# Designing a nanobody against a Mycoplasmatota acyl carrier protein

The target is an acyl carrier protein from Mycoplasmatota: MKNFYNYNMNKSVKEIVLNELKKYTKKSFGENTLLAELNIDSLDLAEIIIEAEEKFGIEIADEELMKVKTINDIILLIEKSKN

The starting nanobody, numbered sequentially like the target: EVQLVESGGGLVQAGGSLRLSCAASGFISSNYKMTWYRQAPGKEREWVAAIKSDGRTNYADSVKGRFTISRDNSKNTVYLQMNSLKPEDTAVYYCNVKEQVGGLGIEDYWGQGTQVTVSS

Predicted starting complex, target first:
């Protein structure tokens, strides 16, 4: 029996975020890459965060979103908000 | 308030083509993204393709090379050209618009959907 959902449920926040970013850019990236280098604008960032809020059952304040500059900033913000 | 009307769905044989349209009214923001989603019975909604106001496009891997999203620059209308259709493409196709409103504020609009059925 194929256990695709259980396999995916074990992925870290980092892995999930990096995979979702493929919807927004064709460029190579890692967690230290600036969002501006990927042409990810405020509309894209807001969409990424809305999807993360739904997936992880969290709420992220707009003030925190304005501080985000790198992919790692997104990851850390999500991890912080899960507390 | 933005209203979205999808059209162009229907029944088509595998290997055929359809062109979906999404017409937006009341929409005047200069920074927006229009996205096609689809949902088959008993499955989660799947992101398909998106086009931004600056013209950038992105596609799901499952539709790359077969589907093309485009916009008529003179209209608030976005198209999804679907070629080489497969039974697996059968779904209700939804148009979504997100427009930026102040700071990181987003208004989010959905159409009611158009059925696409691909017979084998």
């Amino acid at each position: 029996m194929k256990n695709f959902y259980n396999y995916n449920m074990n992925k870290s926040v980092k892995e999930i975020v990096l995979n979702e970013l493929k919807k927004y850019t064709k460029k190579s990236f890692g967690e230290n890459t600036l969002l501006a280098e990927l042409n990810i604008d405020s509309l894209d960032l807001a969409e990424i965060i809305i999807e993360a809020e739904e997936k992880f059952g969290i709420e992220i304040a707009d003030e925190e979103l304005m501080k985000v500059k790198t992919i790692n900033d997104i990851i850390l913000l999500i991890e912080k908000s899960k507390n | 308030e933005v209203q979205l009307v999808e059209s162009g769905g229907g029944l088509v044989q595998a290997g055929g083509s359809l062109r979906l349209s999404c017409a937006a009214s009341g929409f005047i923001s200069s920074n927006y993204k229009m996205t096609w989603y689809r949902q088959a019975p008993g499955k989660e909604r799947e992101w398909v393709a998106a086009i931004k106001s600056d013209g950038r496009t992105n596609y799901a891997d499952s539709v790359k090379g077969r589907f093309t999203i485009s916009r008529d620059n003179s209209k608030n209308t976005v198209y999804l050209q679907m070629n080489s259709l497969k039974p697996e493409d059968t779904a209700v196709y939804y148009c979504n618009v997100k427009e930026q409103v102040g700071g990181l504020g987003i208004e989010d609009y959905w159409g009611q959907g158009t059925q696409v059925t691909v017979s084998s």

Every structure and every statement about binding here comes from computation, not from experiment.

## CDR contacts and their edges

What does K52D + L104I do to the starting design?

Predicted affinity falls, and the variant has no reliable pose. The binder's K52, in CDR2, forms salt bridges with target D41 and D44, while its L104, in CDR3, rests on target M66. Placing an aspartate beside two others probably turns attraction into repulsion, though L104I may contribute. The starting design remains the baseline.

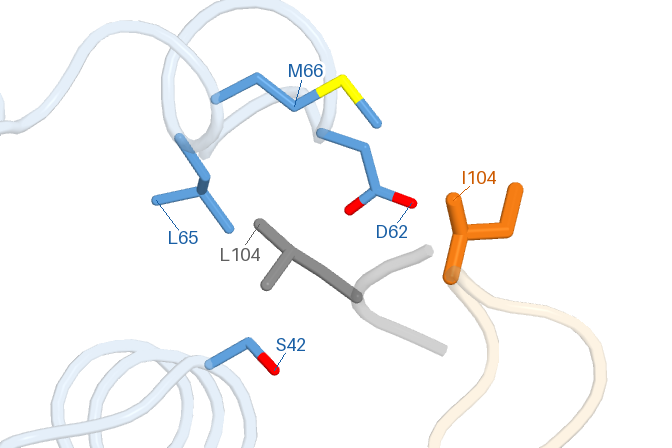
L104I is laid onto the baseline pose near target D62, L65 and M66, with the old side chain gray, the new one orange and target residues blue. Only one of the repeated predictions is pictured each time, with dashes for its possible hydrogen bonds; the description keeps to bonds found in a majority of the models.

How does Y32T fare in CDR1?

Predicted affinity is essentially unchanged. Tyrosine and threonine both only graze target L43, which suggests the aromatic ring adds little. The mutation is not kept.

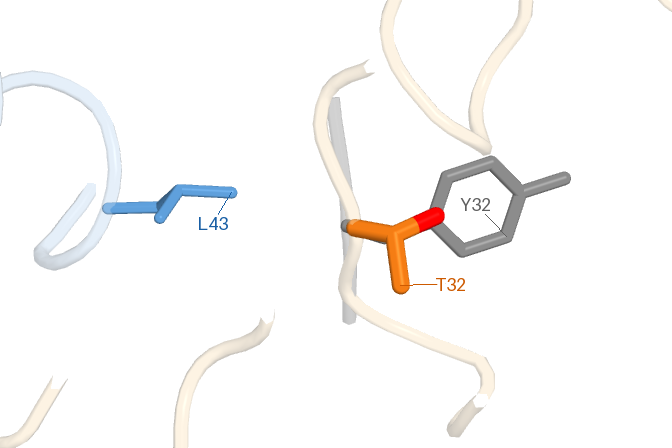
Y32T is shown beside target L43.

What comes of T57V + L104R?

The calculation finds little difference, so the baseline stays. In CDR2, valine loses the threonine's faint contact with target K26. R104 trades packing on target M66 for packing and a salt bridge with D62, and binder N31 gains contact with target L43. These gains and losses may simply cancel.

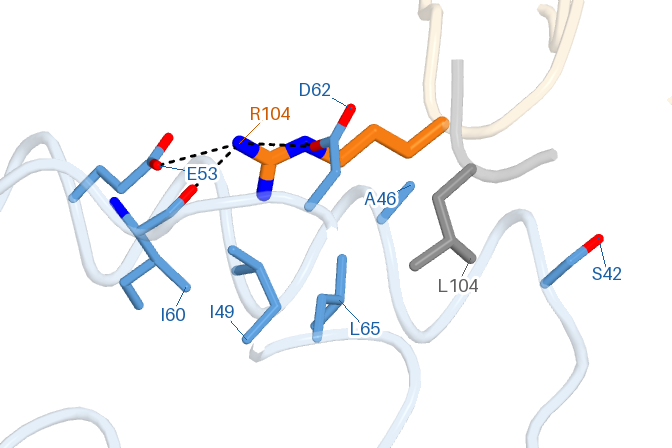
L104R is shown with target residues including I49, D62 and L65.

What happens with R56H in CDR2?

Predicted affinity rises, and this variant becomes the baseline. R56 makes salt bridges with target D41 and D44 and a hydrogen bond to the N39 backbone, whereas histidine only brushes N39. Binder K52 takes over that backbone bond, and binder I106 gains packing on target I50. Perhaps two long cations were competing for one site, although the contacts do not fully explain the gain.

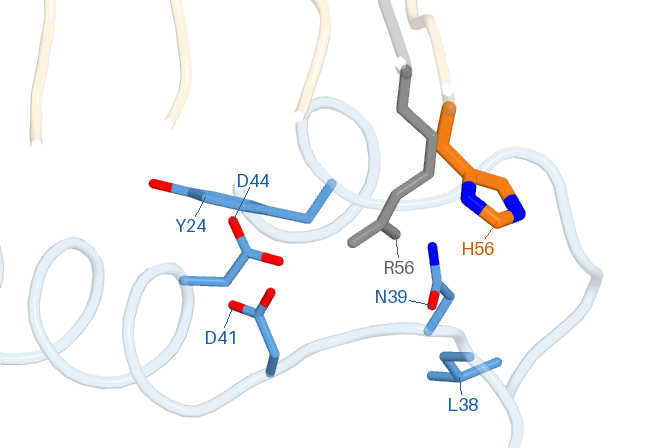
R56H is shown near target N39, D41 and D44.

## Around the target's D41–E47 stretch

How does the calculation treat K52L + K98R?

It strongly disfavors the pair and finds no dependable pose, so both are dropped. Leucine cannot reproduce the bonds from K52 to target N39, D41 and D44. In CDR3, K98R retains the positive charge facing target E47, making the loss at position 52 the likelier cause.

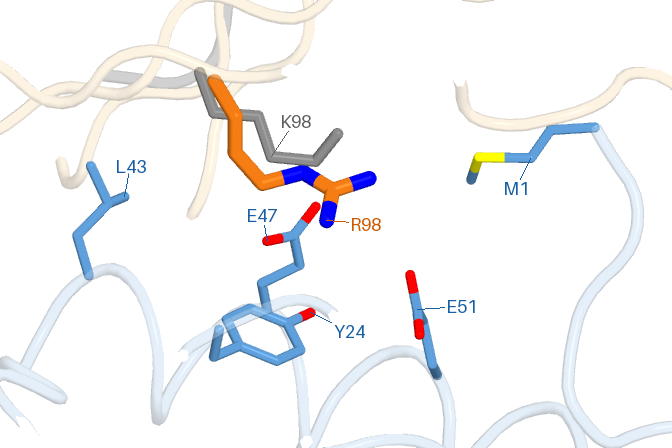
K98R is laid onto the baseline pose near target L43, E47 and E51.

What is the effect of Y32P + N58A?

Predicted affinity decreases, the pose becomes uncertain, and neither mutation is kept. Y32 has only a marginal contact with target L43, but proline could distort CDR1 next to the binder's salt-bridging K33. Alanine in CDR2 could also give up the packing of N58 on target K23. This trial cannot separate the two.

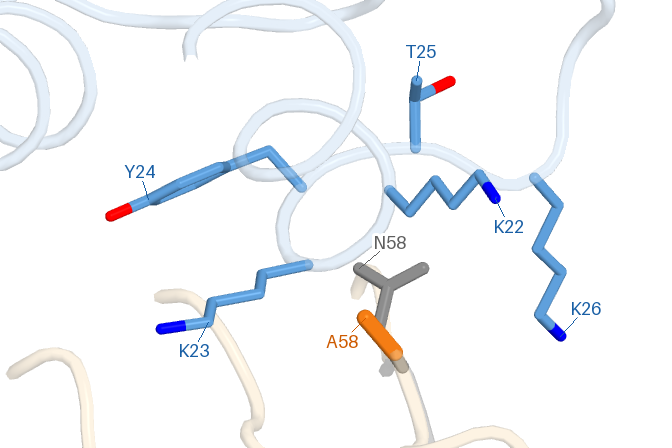
N58A is shown near target K23, Y24 and K26.

Where does Y32R + I106Y leave the design?

Predicted affinity stays about level, and the baseline holds. R32 skims target L43 just as tyrosine does. In CDR3, Y106 covers the same target residues as isoleucine: L43, A46, E47 and I50. This largely nonpolar helix face seems to accept a ring without rewarding it.

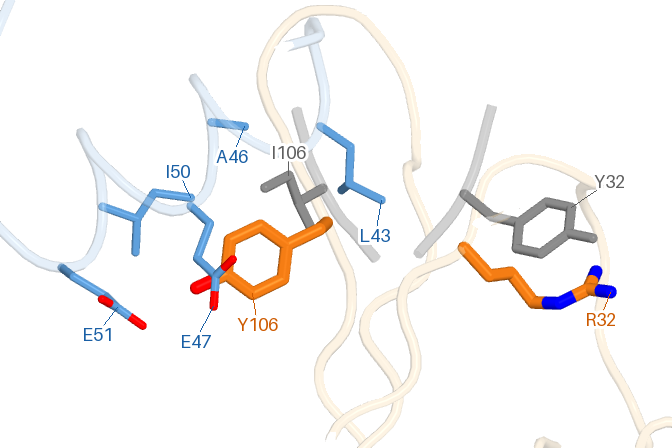
I106Y and Y32R are shown with target L43, A46, E47 and I50.

What does K98R do alone?

It leaves predicted affinity much the same and is not adopted. Arginine keeps the packing and salt bridge with target E47 and adds a bridge to E51, while binder K33 gains packing on E47. An extra ion pair is thus no guarantee of improvement. The result also points to K52L as the trouble in the earlier K52L + K98R trial.

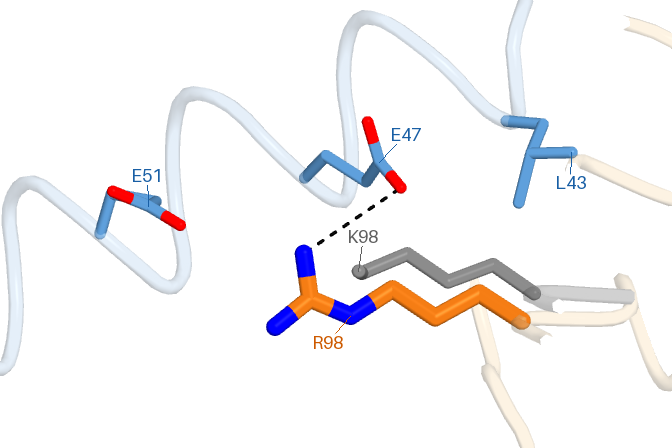
K98R is shown with target L43, E47 and E51.

How does K33H + I106V turn out?

The pair is predicted to weaken binding and yields no trustworthy pose, so it is discarded. Binder K33 bridges target D44 and E47, a job that suits the shorter, mostly neutral histidine poorly. Valine also offers less surface than isoleucine to the target's L43–I50 helix face. Either change could be responsible.

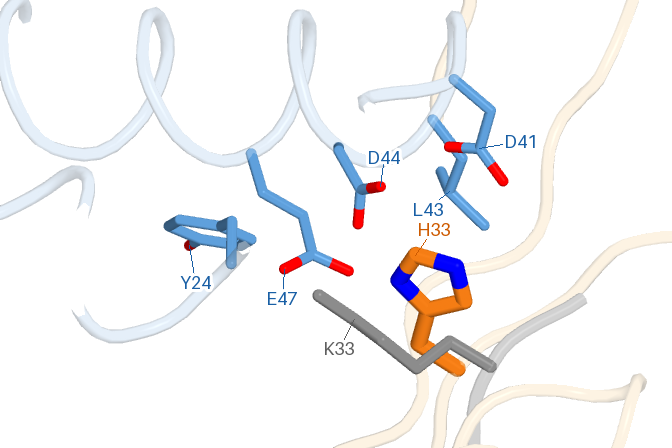
K33H is shown near target D41, D44 and E47.

And K98R + I106L?

Predicted affinity increases, making this the new baseline. R98 keeps the bridge to target E47 and now also lies against L43, while L106 touches the same residues as isoleucine. Binder Q100 gains hydrogen bonds to the target backbone at S42 and L43, and binder L104 reaches target I49, though binder K52 stops packing on D44.

Since K98R alone is neutral, leucine appears to matter, either by itself or together with arginine. Its different branching may let CDR3 settle better against the helix.

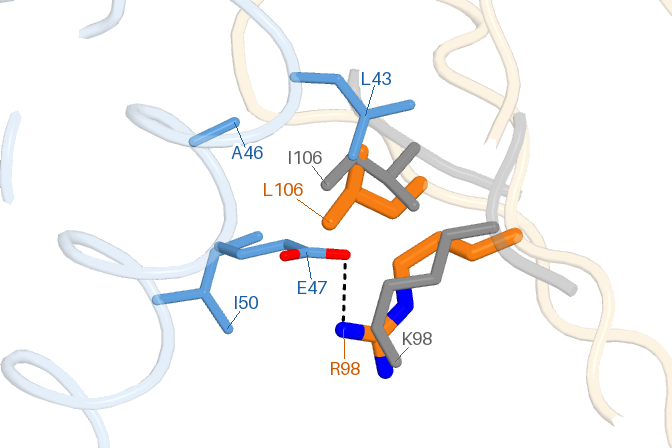
I106L and K98R are shown with target L43, A46, E47 and I50.

What follows from K33R + K52R?

The calculation favors the pair, and both are carried forward. R33 preserves the packing on target L43 and the bridges to D44 and E47. R52 preserves the bonds to target N39, D41 and D44 and adds packing on D41, while binder R98 loses its packing on E47. Arginine's broad guanidinium group may fit these clustered carboxylates better than lysine's amine, but neither mutation can be credited separately.

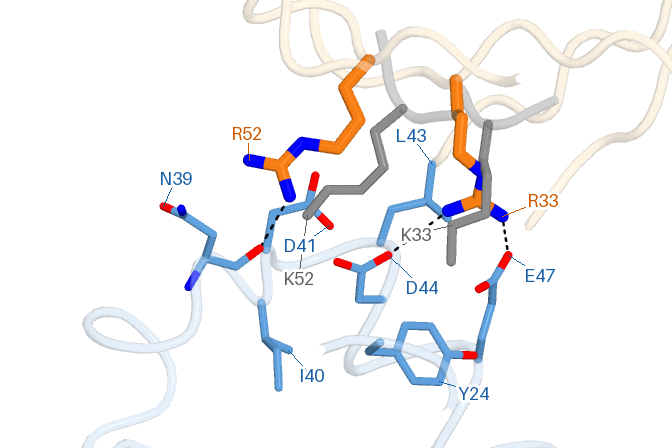
K52R and K33R are shown with target N39, D41, D44 and E47.

What does R33D + R98K bring?

Predicted affinity falls sharply, with no credible pose, and the baseline is retained. Aspartate puts a negative charge where binder R33 pairs with target D44 and E47, so repulsion is a likely cause. Lysine at 98 stays positive but may lose the arginine's packing on target L43.

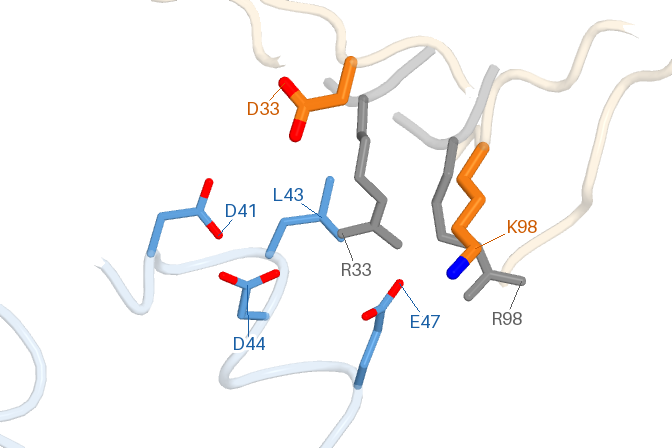
R33D and R98K are laid onto the baseline pose near target D41, L43, D44 and E47.

How about R52F + L104A?

Predicted affinity is far lower, and no pose can be assigned with confidence. Phenylalanine cannot supply the arginine's salt bridges to target D41 and D44 or its hydrogen bond to N39. Binder L104 by now lies across target A46, I49 and L65, which alanine is probably too small to cover. Both losses are plausible causes, and neither mutation is kept.

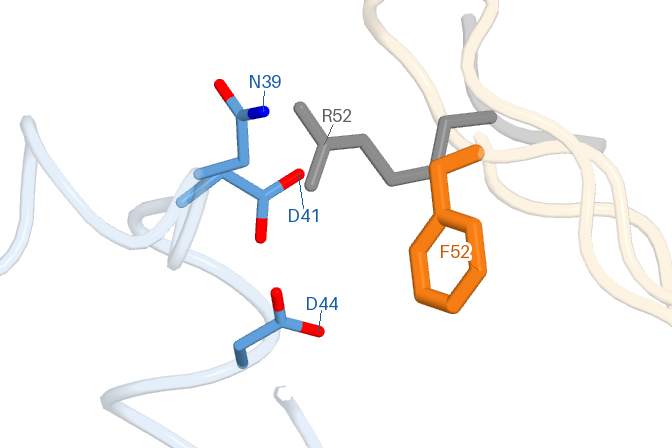
R52F is laid onto the baseline pose near target N39, D41 and D44.

What happens with R33K + R98K, which leaves the charge unchanged?

Predicted affinity decreases steeply, so the arginines stay. Both lysines retain the salt bridges, but K98 packs on target E47 instead of L43, and the pose shifts. Binder W47 and N58 move against target K23, and N58 also meets Y24. Binder L104 loses its packing on target I49 and its backbone hydrogen bond to D62.

Even relief of a like-charge approach between binder K64 and target K26 does not compensate. Side-chain shape, as well as charge, seems to position this binder.

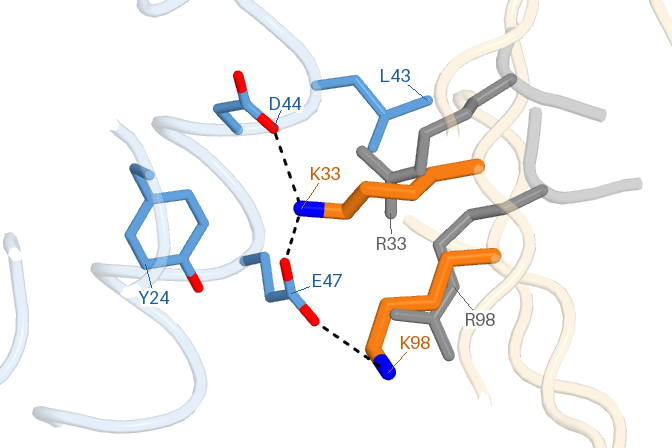
R33K and R98K are shown with target L43, D44 and E47.

## The N39 loop and the CDR3 contact surface

What does H56Y change?

Predicted affinity hardly moves, and histidine is retained. In the current baseline, binder H56 packs against target N39 and hydrogen-bonds to it. Tyrosine keeps only the packing, which suggests that this hydrogen bond is dispensable.

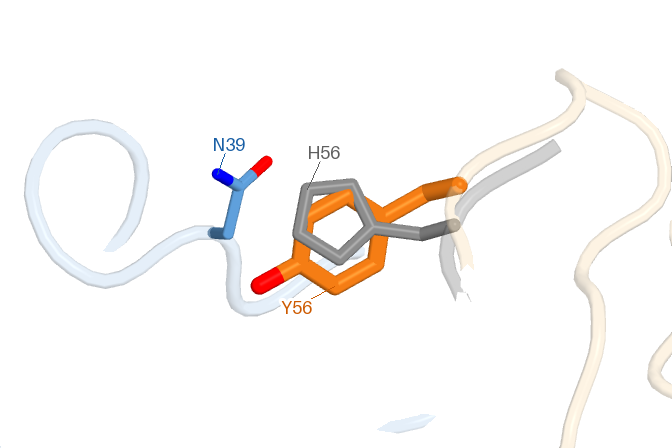
H56Y is shown beside target N39.

How does H56Q + Q100F compare with the baseline?

The pair is strongly disfavored by the calculation and is set aside. Q56 makes only glancing contact with target N39. Binder Q100 hydrogen-bonds to the target's S42 side chain and to the backbone of S42 and L43, at the start of a helix. Phenylalanine packs there and reaches A46 but makes none of those bonds.

Binder L104 gains contact with target I50 and loses its backbone bond to D62. The missing Q100 hydrogen bonds are a likely explanation, though H56Q may share the blame.

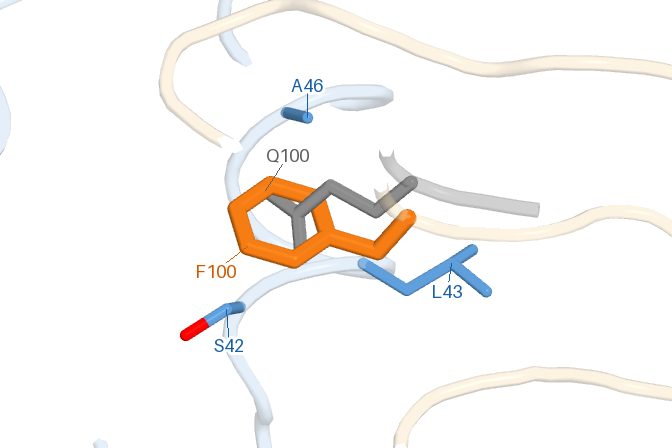
Q100F is shown with target S42, L43 and A46.

What is the result of E99V + G103P in CDR3?

The pair is predicted to strengthen binding and becomes the baseline. Neither glutamate nor valine at 99 holds a steady target contact. G103 only skims target A46, D62 and L65, whereas proline packs against D62. Binder N31 gains a hydrogen bond to target S42 and binder L106 gains packing on L43 and E47, while binder L104 loses its backbone bond to D62.

Proline may stiffen the loop, and removing a negative charge may help near an acidic surface. Their separate effects remain unknown.

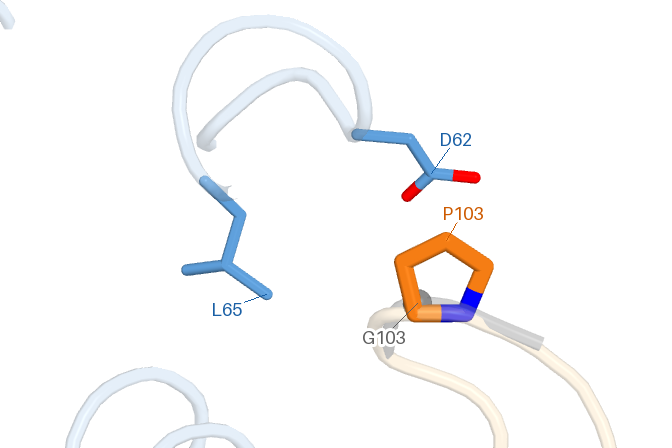
G103P is shown with target D62 and L65.

## The interface as a whole

The best design carries K33R + K52R + R56H + K98R + E99V + G103P + I106L. Its modelled interface is confident, and its predicted affinity is far higher than that of the starting design.

Its sequence is: EVQLVESGGGLVQAGGSLRLSCAASGFISSNYRMTWYRQAPGKEREWVAAIRSDGHTNYADSVKGRFTISRDNSKNTVYLQMNSLKPEDTAVYYCNVRVQVGPLGLEDYWGQGTQVTVSS

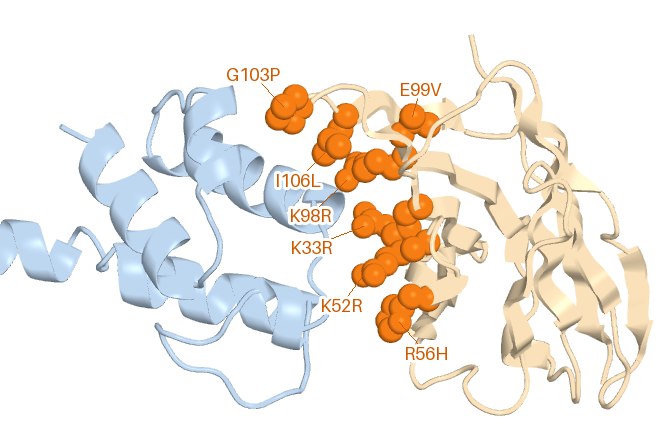
The final complex is shown with the target pale blue, the binder pale orange and side chains that differ from the start as orange spheres.

What does this target want from a binder?

The predictions favor arginines at binder positions 33, 52 and 98, facing target D41, D44 and E47, with R33 and R98 also packing on L43. At the target's S42–L43 helix start, they favor hydrogen-bonding side chains, supplied by binder Q100 and N31. Leucines at 104 and 106 cover the nonpolar surface of target L43, A46, I49, I50 and L65. Proline at 103, against target D62, is favored together with valine at 99.

At the margins, binder position 56 does better with histidine than arginine and also accepts tyrosine, while position 32 tolerates threonine or arginine. In the framework, binder D61 bridges to target K26, although binder K64 brings a like charge close by.

The calculations argue against acidic or uncharged residues at 33 and 52, returning both 33 and 98 to lysine, phenylalanine at 100, and smaller side chains at 104 and 106. Each of these warnings comes from paired mutations, so the blame on any single position is an inference.